The target was an OmpR/PhoB-type domain-containing protein from Actinomycetes.

Target sequence: MRVRLLGALEVLDDDGAPVAVAGARVRALLAVLALQPGRLVPADRLVDALWEDGPPANAANALQTLVKRLRAALGRSGAVLWRDGGYVLGVERRRSTPTCSPH

Starting minibinder sequence: SPEAILRVIRGLIEEYESGRDEGELTVFVSREDALTVRALFKYAKYLHEDRGYSAEIEEVKISENRVRFTIRIRRRPNQ

This is the structural model for those sequences.
């Protein structure tokens, strides 16, 4: 499952076909994380960005629920990592050839 | 699209760093993308809040499925 941020926010399956990400706030979460792929976005900044009228009563739980939904939509829990008080959209380690090495 | 909107916002900020005092851009998005635009703007504003600029966003529903955003960026007055 690949994530592409092109003309529209898109998630693609392995055949290159679009997969819809349900929920406007889940899509907004993905977009904010994809703004700087591989860079941490602090949880308080995500809450501030996603709830414009102020945080919900249990903001941390609400954010965790959105992240759970995003992970499910991306098909892997490792696509969104918790680190140091925030989340990062994971850049998969892709080895095109593990040991094509040298000689 | 959210990526295109971000590129335009970054481009506008860079244009102001080259000497303009203010600027304005307008984007049209579907209603389902409106929350995404607001979230991206708010986070991008946070990322750049100490660069000597202020930014504002205005949202107007133009039809049942279309929203217009106007983003204004200006250099803070030299005090």
């Amino acid at each position: 499952m690949r994530v592409r941020l092109l003309g529209a926010l898109e998630v693609l399956d392995d055949d290159g076909a679009p997969v819809a990400v349900a929920g406007a706030r889940v899509r907004a979460l993905l977009a904010v994380l994809a703004l700087q792929p591989g860079r941490l976005v602090p949880a308080d900044r995500l809450v501030d960005a996603l709830w414009e009228d102020g945080p919900p009563a249990n903001a941390a739980n609400a954010l965790q629920t959105l992240v759970k939904r995003l992970r499910a939509a991306l098909g892997r829990s490792g696509a969104v990592l918790w680190r140091d008080g925030g989340y990062v959209l994971g850049v998969e380690r892709r080895r095109s050839t593990p040991t094509c090495s040298p000689h | 699209s959210p990526e295109a909107i971000l590129r335009v916002i970054r481009g506008l900020i860079e244009e102001y760093e080259s000497g303009r005092d203010e600027g304005e851009l307008t984007v049209f998005v579907s209603r389902e993308d409106a929350l995404t635009v607001r979230a991206l703007f708010k986070y991008a504003k946070y990322l750049h809040e100490d660069r000597g600029y202020s930014a504002e966003i205005e949202e107007v529903k133009i039809s049942e499925n279309r929203v217009r955003f106007t983003i204004r960026i200006r250099r803070r007055p030299n005090q």

Every structure and outcome described here came from a model's prediction, and none was measured in an experiment.

## Candidate 1: position 39

The outcome of changing A to W at binder position 39 was a large predicted loss of binding. A39, in the binder's second helix, had rested against target A49. With tryptophan there, the model could not place the binder reliably, suggesting that the site had too little room for a large ring. The starting design remained the incumbent.

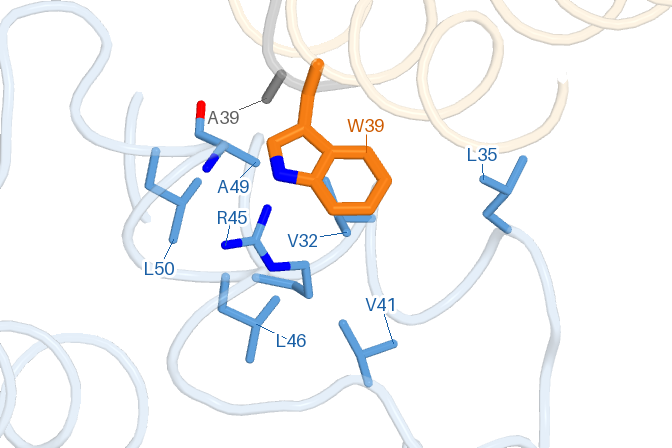
A to W at position 39, overlaid on the earlier pose, with the old side chain gray, the new one orange and target residues blue, including V32, A49 and L50. The close-ups each come from a single predicted structure, whose polar contacts are dashed; a bond that most other predictions lack is treated as absent in the text.

## Candidate 2: position 32

Changing E to I at position 32 left predicted affinity about as it was. Binder E32, in the second helix, had formed a salt bridge with target R27. Isoleucine only grazed target A24, and binder L40 lost contact with target L35. The salt bridge appeared dispensable, but removing it brought no advantage, so the incumbent stayed.

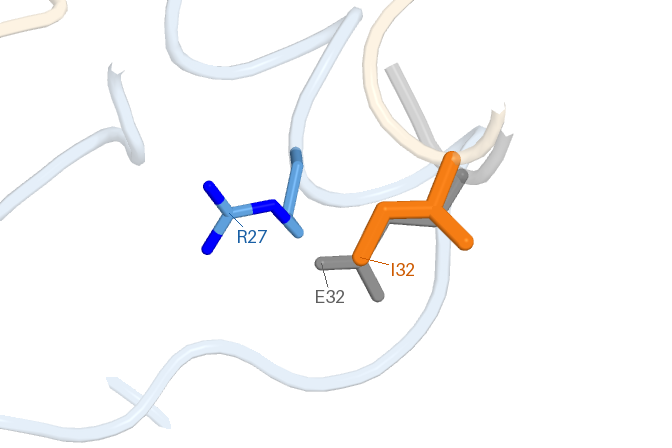
E to I at position 32, with target R27.

## Candidate 3: positions 2 and 39

With P to S at position 2 and A to F at position 39, the binder's predicted hold loosened sharply. Binder P2, in the first helix, had brushed target G7, A8 and L9, but this candidate had no dependable bound structure to compare. Neither change was isolated, although the resemblance to candidate 1 pointed to crowding by a ring at position 39.

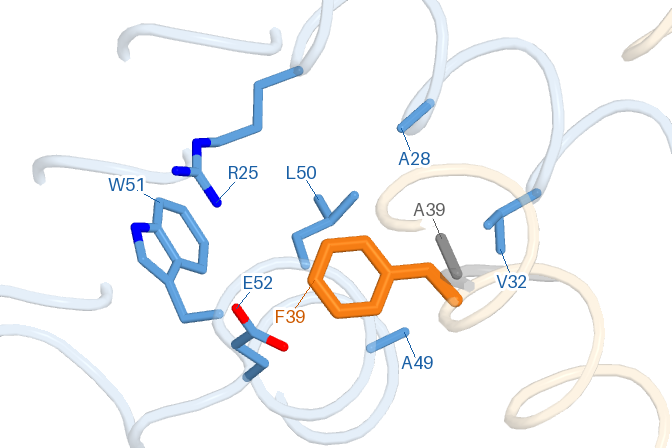
A to F at position 39, with target residues including A28, V32, A49 and L50.

## Candidate 4: positions 2 and 31

The substitutions P to F at position 2 and R to K at position 31 were together neutral for predicted affinity. Binder F2 lay against target L9 and A31, making fuller contact than proline had. Neither side chain at binder position 31 engaged the target consistently, while binder D33 gained a salt bridge with target R27. The added contacts did not amount to a better design, and neither change was kept.

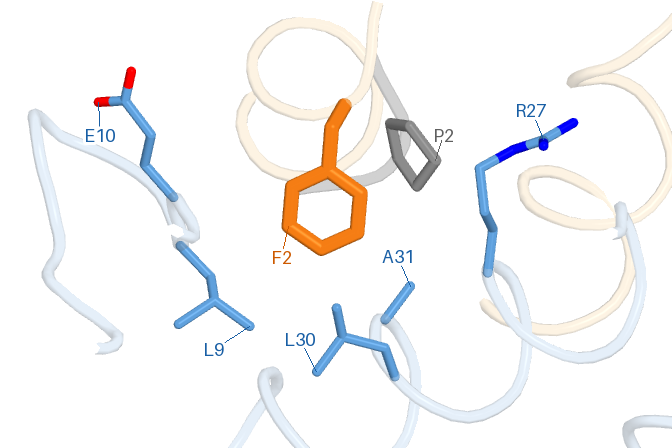
P to F at position 2, with the old binder overlaid on the new pose and target residues including L9 and A31.

## Candidate 5: position 47

The outcome of L to A at position 47 was a loss of predicted binding. Binder L47, in the second helix, had made only glancing contact with target L35 and Q36, and alanine lost even that. The longer side chain may have helped cover the edge of the interface or supported the binder's own fold. Leucine was retained.

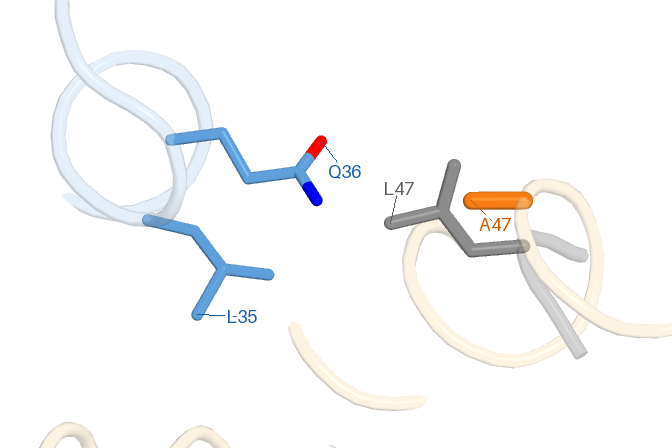
L to A at position 47, with target L35 and Q36.

## Candidate 6: position 32

Changing E to L at position 32 left modelled affinity essentially unaltered. The salt bridge to target R27 gave way to a backbone hydrogen bond with the same residue. Binder L47 settled against target Q36, while binder L40 lost target L35. Like isoleucine, leucine suggested that this position did not need a negative charge. The incumbent stood.

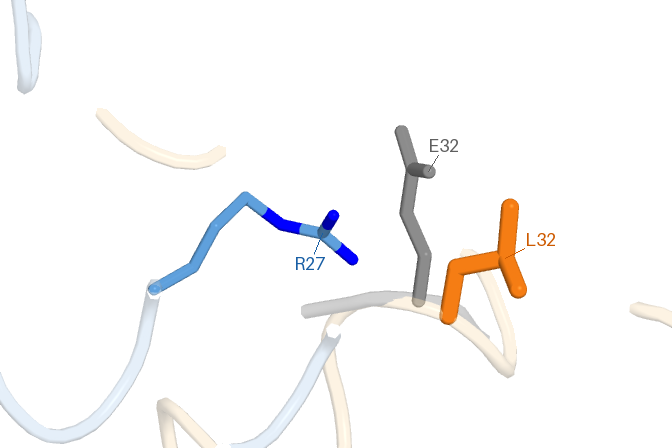
E to L at position 32, with target R27.

## Candidate 7: positions 35 and 40

With L to I at position 35 and L to A at position 40, both in the second helix, the predicted grip held about steady. Binder I35 kept leucine's contacts with target A24 and R25, but A40 scarcely reached target A31, V32 and L35, which L40 had covered.

Elsewhere, binder L6 met target A31, binder L47 met target Q36, and binder D33 paired with target R27, while binder K42 lost target A49. The gains may have offset the losses. The pair was not adopted.

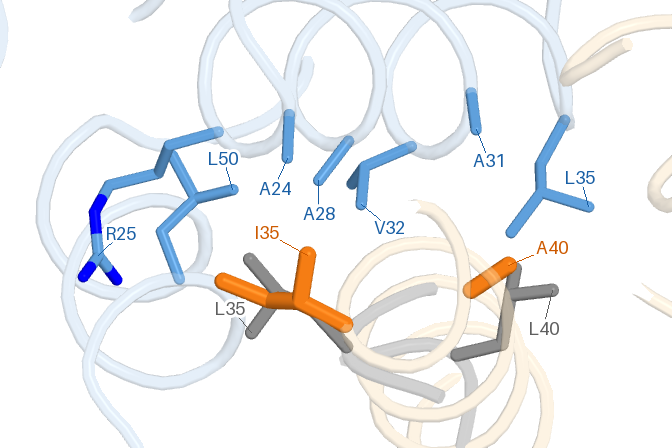
L to I at position 35 and L to A at position 40, with target residues including A24, R25, A31, V32 and L35.

## Candidate 8: positions 10 and 66

The substitutions R to L at position 10 and R to L at position 66 enhanced predicted affinity, making this candidate the incumbent. Binder R10, in the first helix, had skimmed target L35, while R66, in the third strand, had no lasting contact. Neither new leucine engaged the target consistently.

Binder L47 gained contact with target Q36, but that had also happened in neutral candidates, so the contacts did not explain the improvement. Removing positive charge may have suited this arginine-rich target, though neither change could be credited alone.

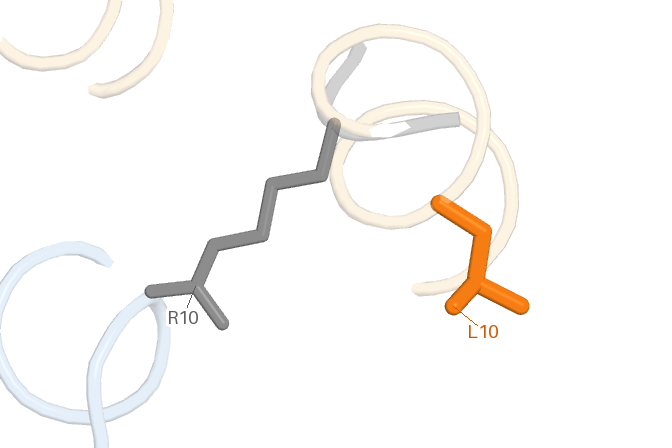
R to L at position 10, with the old binder overlaid on the new pose and no target residue near enough to draw.

## Candidate 9: positions 40 and 44

The outcome of L to F at position 40 with A to V at position 44 was weaker predicted binding. In the incumbent, binder L40 lay against target A31 and L35, whereas F40 kept only A31. Binder V44, also in the second helix, just grazed target L35, as alanine had. Extra bulk apparently fitted this nonpolar patch no better, though either change could have caused the loss.

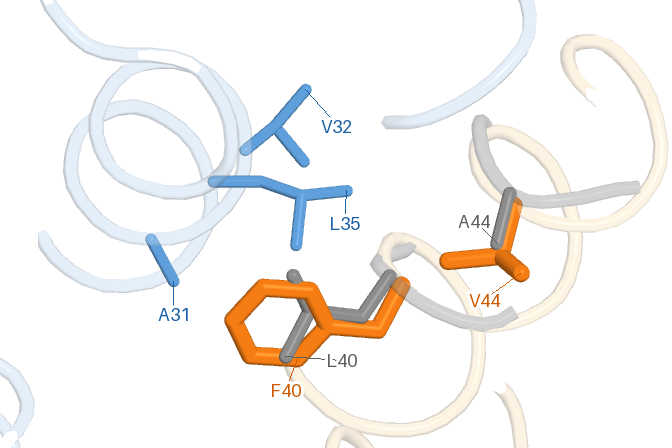
L to F at position 40 and A to V at position 44, with target A31, V32 and L35.

## Candidate 10: position 35

Changing L to I at position 35, this time alone, weakened predicted affinity. Binder L35 had contacted target A24 and R25, and isoleucine kept only R25. Isoleucine branches closer to the backbone, which may have made A24 harder to reach. It had kept that contact in candidate 7, so its fit seemed to depend on the rest of the binder. Leucine stayed.

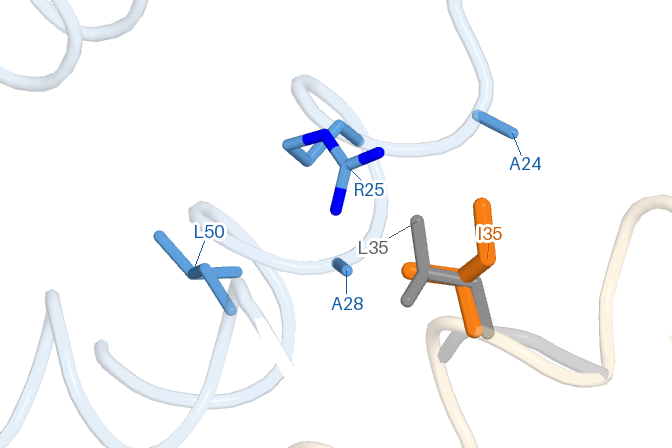
L to I at position 35, with target A24, R25, A28 and L50.

## Candidate 11: position 6

With L to A at position 6, the binder's predicted hold tightened, and this candidate became the incumbent. Binder L6, in the first helix, had lain against the target loop residues G7 and A8. Alanine kept only A8, but binder I9 now reached target A31, and binder L10 reached target L5. The smaller side chain probably let the helix settle closer, bringing its neighbours into play.

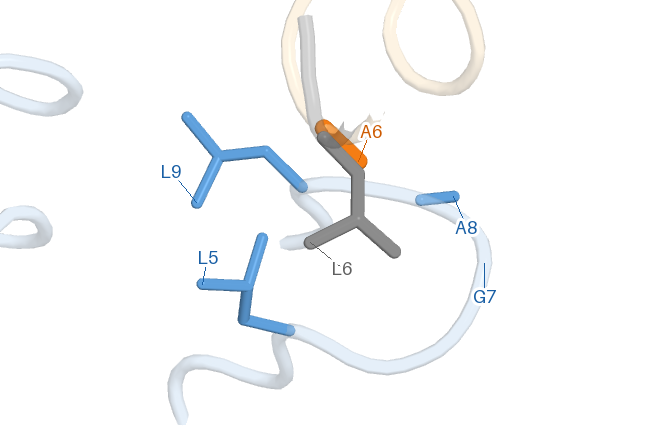
L to A at position 6, with target L5, G7, A8 and L9.

## Candidate 12: position 46

The Y to E substitution at position 46 greatly reduced predicted affinity. Binder Y46, in the second helix, had rested against target R45. Glutamate formed a salt bridge with R45 but also sat near the negatively charged target D48.

The binder moved, losing the backbone hydrogen bond between its P2 and target L9, along with the new contacts of its I9 and L10. Charge pairing apparently could not make up for the missing ring and the nearby repulsion.

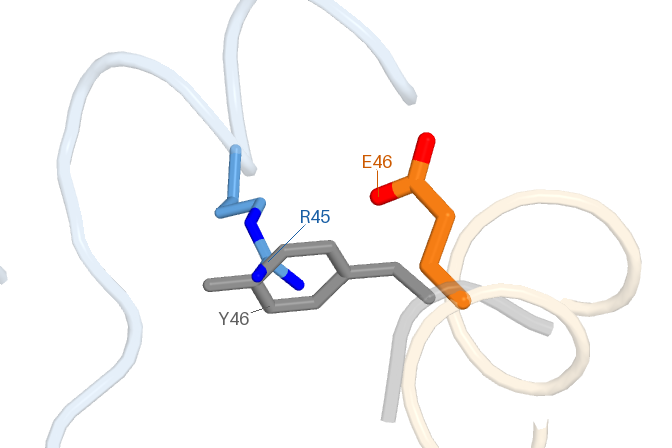
Y to E at position 46, with target R45.

## Candidate 13: positions 13 and 46

The outcome of I to V at position 13 with Y to H at position 46 was a steep drop in predicted binding. Binder I13, in the first helix, had reached target L35, and the shorter valine did not. Binder H46 still lay against target R45.

The binder shifted, and although its D33 paired with target R27, its P2, A6 and L10 lost their contacts with target L9, A8 and L5, respectively. Shorter reach at position 13, a smaller ring at position 46, or both could have been responsible.

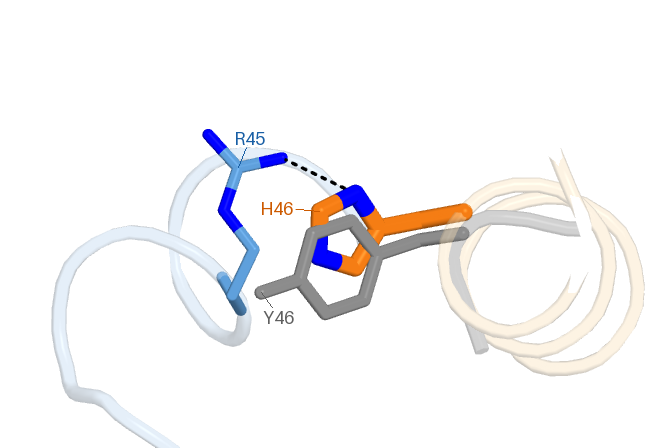
Y to H at position 46, with target R45.

## Candidate 14: position 33

Changing D to G at position 33 severely weakened modelled affinity. Binder D33 had only brushed target R27, and glycine made no lasting contact. Farther away, binder P2, A6 and I9 lost their holds on the target. So light a local contact hardly explained the damage. Glycine's flexibility may have unsettled the second helix, and an attraction to R27 may also have been lost.

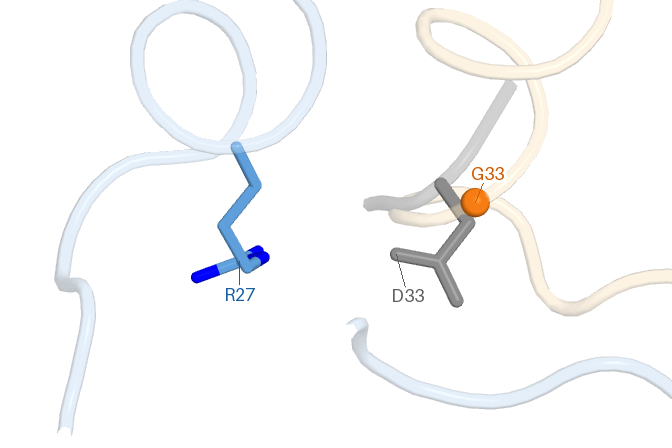
D to G at position 33, with target R27.

## Candidate 15: position 6

With A to M at position 6, the predicted grip loosened greatly. Binder M6 reached target A31 and A34 instead of A8, while binder P2 lost its backbone hydrogen bond and binder I9 and L10 lost target A31 and L5, respectively. Taken with the leucine result, this suggested that a long side chain here kept the first helix from seating well. Alanine stayed.

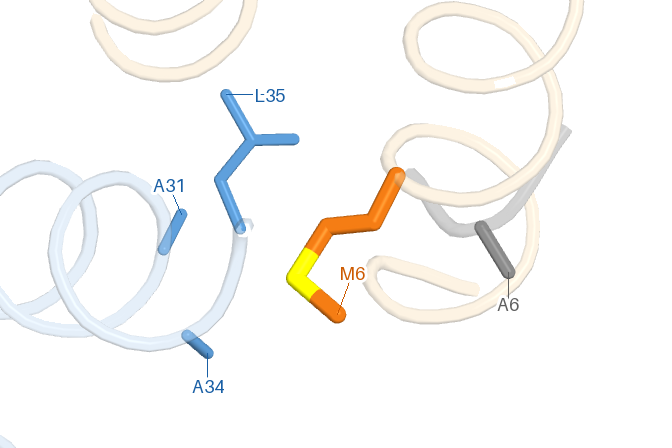
A to M at position 6, with the old binder overlaid on the new pose and target A31, A34 and L35.

## Candidate 16: positions 32 and 43

The substitutions E to K at position 32 and Y to Q at position 43 sharply reduced predicted affinity. Binder K32 had a backbone hydrogen bond to target R27 in place of the salt bridge. Binder Y43, in the second helix, had spanned target V32, V41 and R45. Glutamine contacted target V32 and L35 and hydrogen-bonded to R45, but lost V41.

The binder changed position, its D33 paired with target R27, and its P2, A6 and I9 lost contacts. Since uncharged replacements at position 32 had been tolerated, the missing ring or the new positive charge seemed a likelier cause than the lost salt bridge.

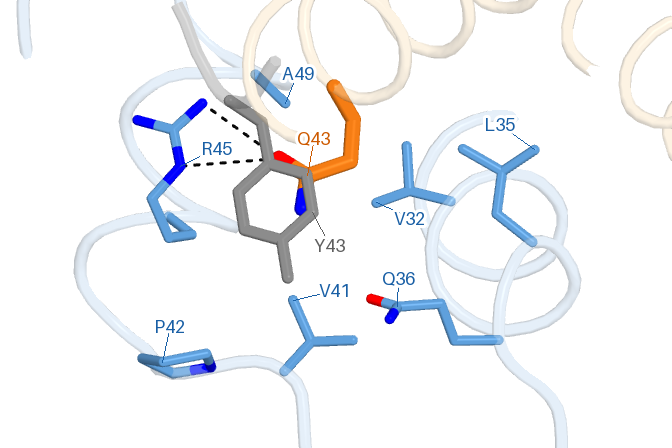
Y to Q at position 43, with target residues including V32, L35, V41 and R45.

## Candidate 17: positions 40 and 43

The outcome of L to A at position 40 with Y to V at position 43 was a loss of predicted binding. Binder A40 lost target A31 and only skimmed target V32 and L35. Binder V43 contacted target V32, L35 and V41 but no longer R45.

Binder L35 traded target A24 for A28 and E52, binder A44 met target L35, and binder K42 stopped lying against target D48. Alanine at position 40 had been tolerated in candidate 7, which cast suspicion on removing tyrosine, although the backgrounds differed. The incumbent stood.

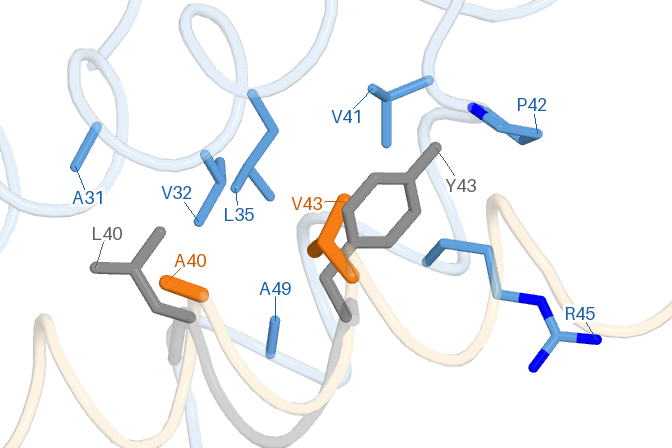
Y to V at position 43 and L to A at position 40, with target residues including V32, L35, V41 and R45.

## The final design and what the target favored

Candidate 11 was the overall best, carrying L to A at position 6 and R to L at positions 10 and 66. Its predicted binding was far better than that of the starting design, and its interface was modelled with confidence.

Final sequence: SPEAIARVILGLIEEYESGRDEGELTVFVSREDALTVRALFKYAKYLHEDRGYSAEIEEVKISENLVRFTIRIRRRPNQ

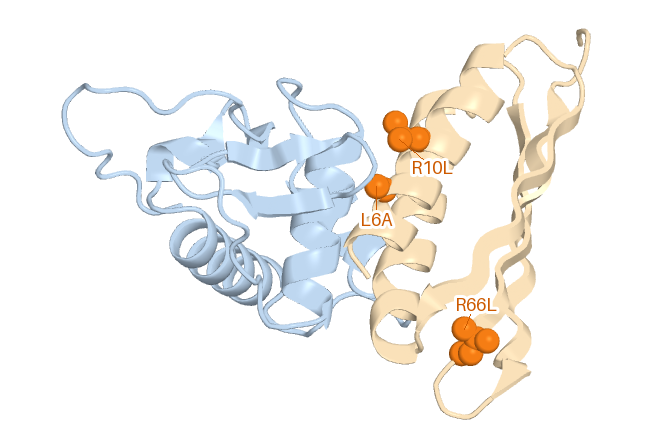
The final complex, with the target pale blue, the binder pale orange and side chains that differ from the start as orange spheres.

The predictions favored a second helix that fitted the target's helical surface closely. That meant alanine at binder position 39 against target A49, and leucines at binder positions 35, 40 and 47 against target A24 and R25, the A31, V32 and L35 patch, and Q36, respectively. Tyrosines were preferred at binder positions 43 and 46 beside target R45, although position 43 was never changed alone. Binder R38 and K42 formed salt bridges with target E52 and D48 but went untested, while the bridge from binder E32 proved replaceable.

In the first helix, the predictions favored a small residue at position 6. With alanine there, binder P2 hydrogen-bonded to the backbone of target L9, and the nonpolar binder residues I5, I9, L10 and I13 covered target L5, L9, A31 and L35. Leucines at binder positions 10 and 66 were favored as a pair.

The predictions argued against large rings at binder position 39, long side chains at 6, glycine at 33, glutamate at 46 and alanine at 47. They generally preferred keeping both helices seated to gaining a new contact at one position.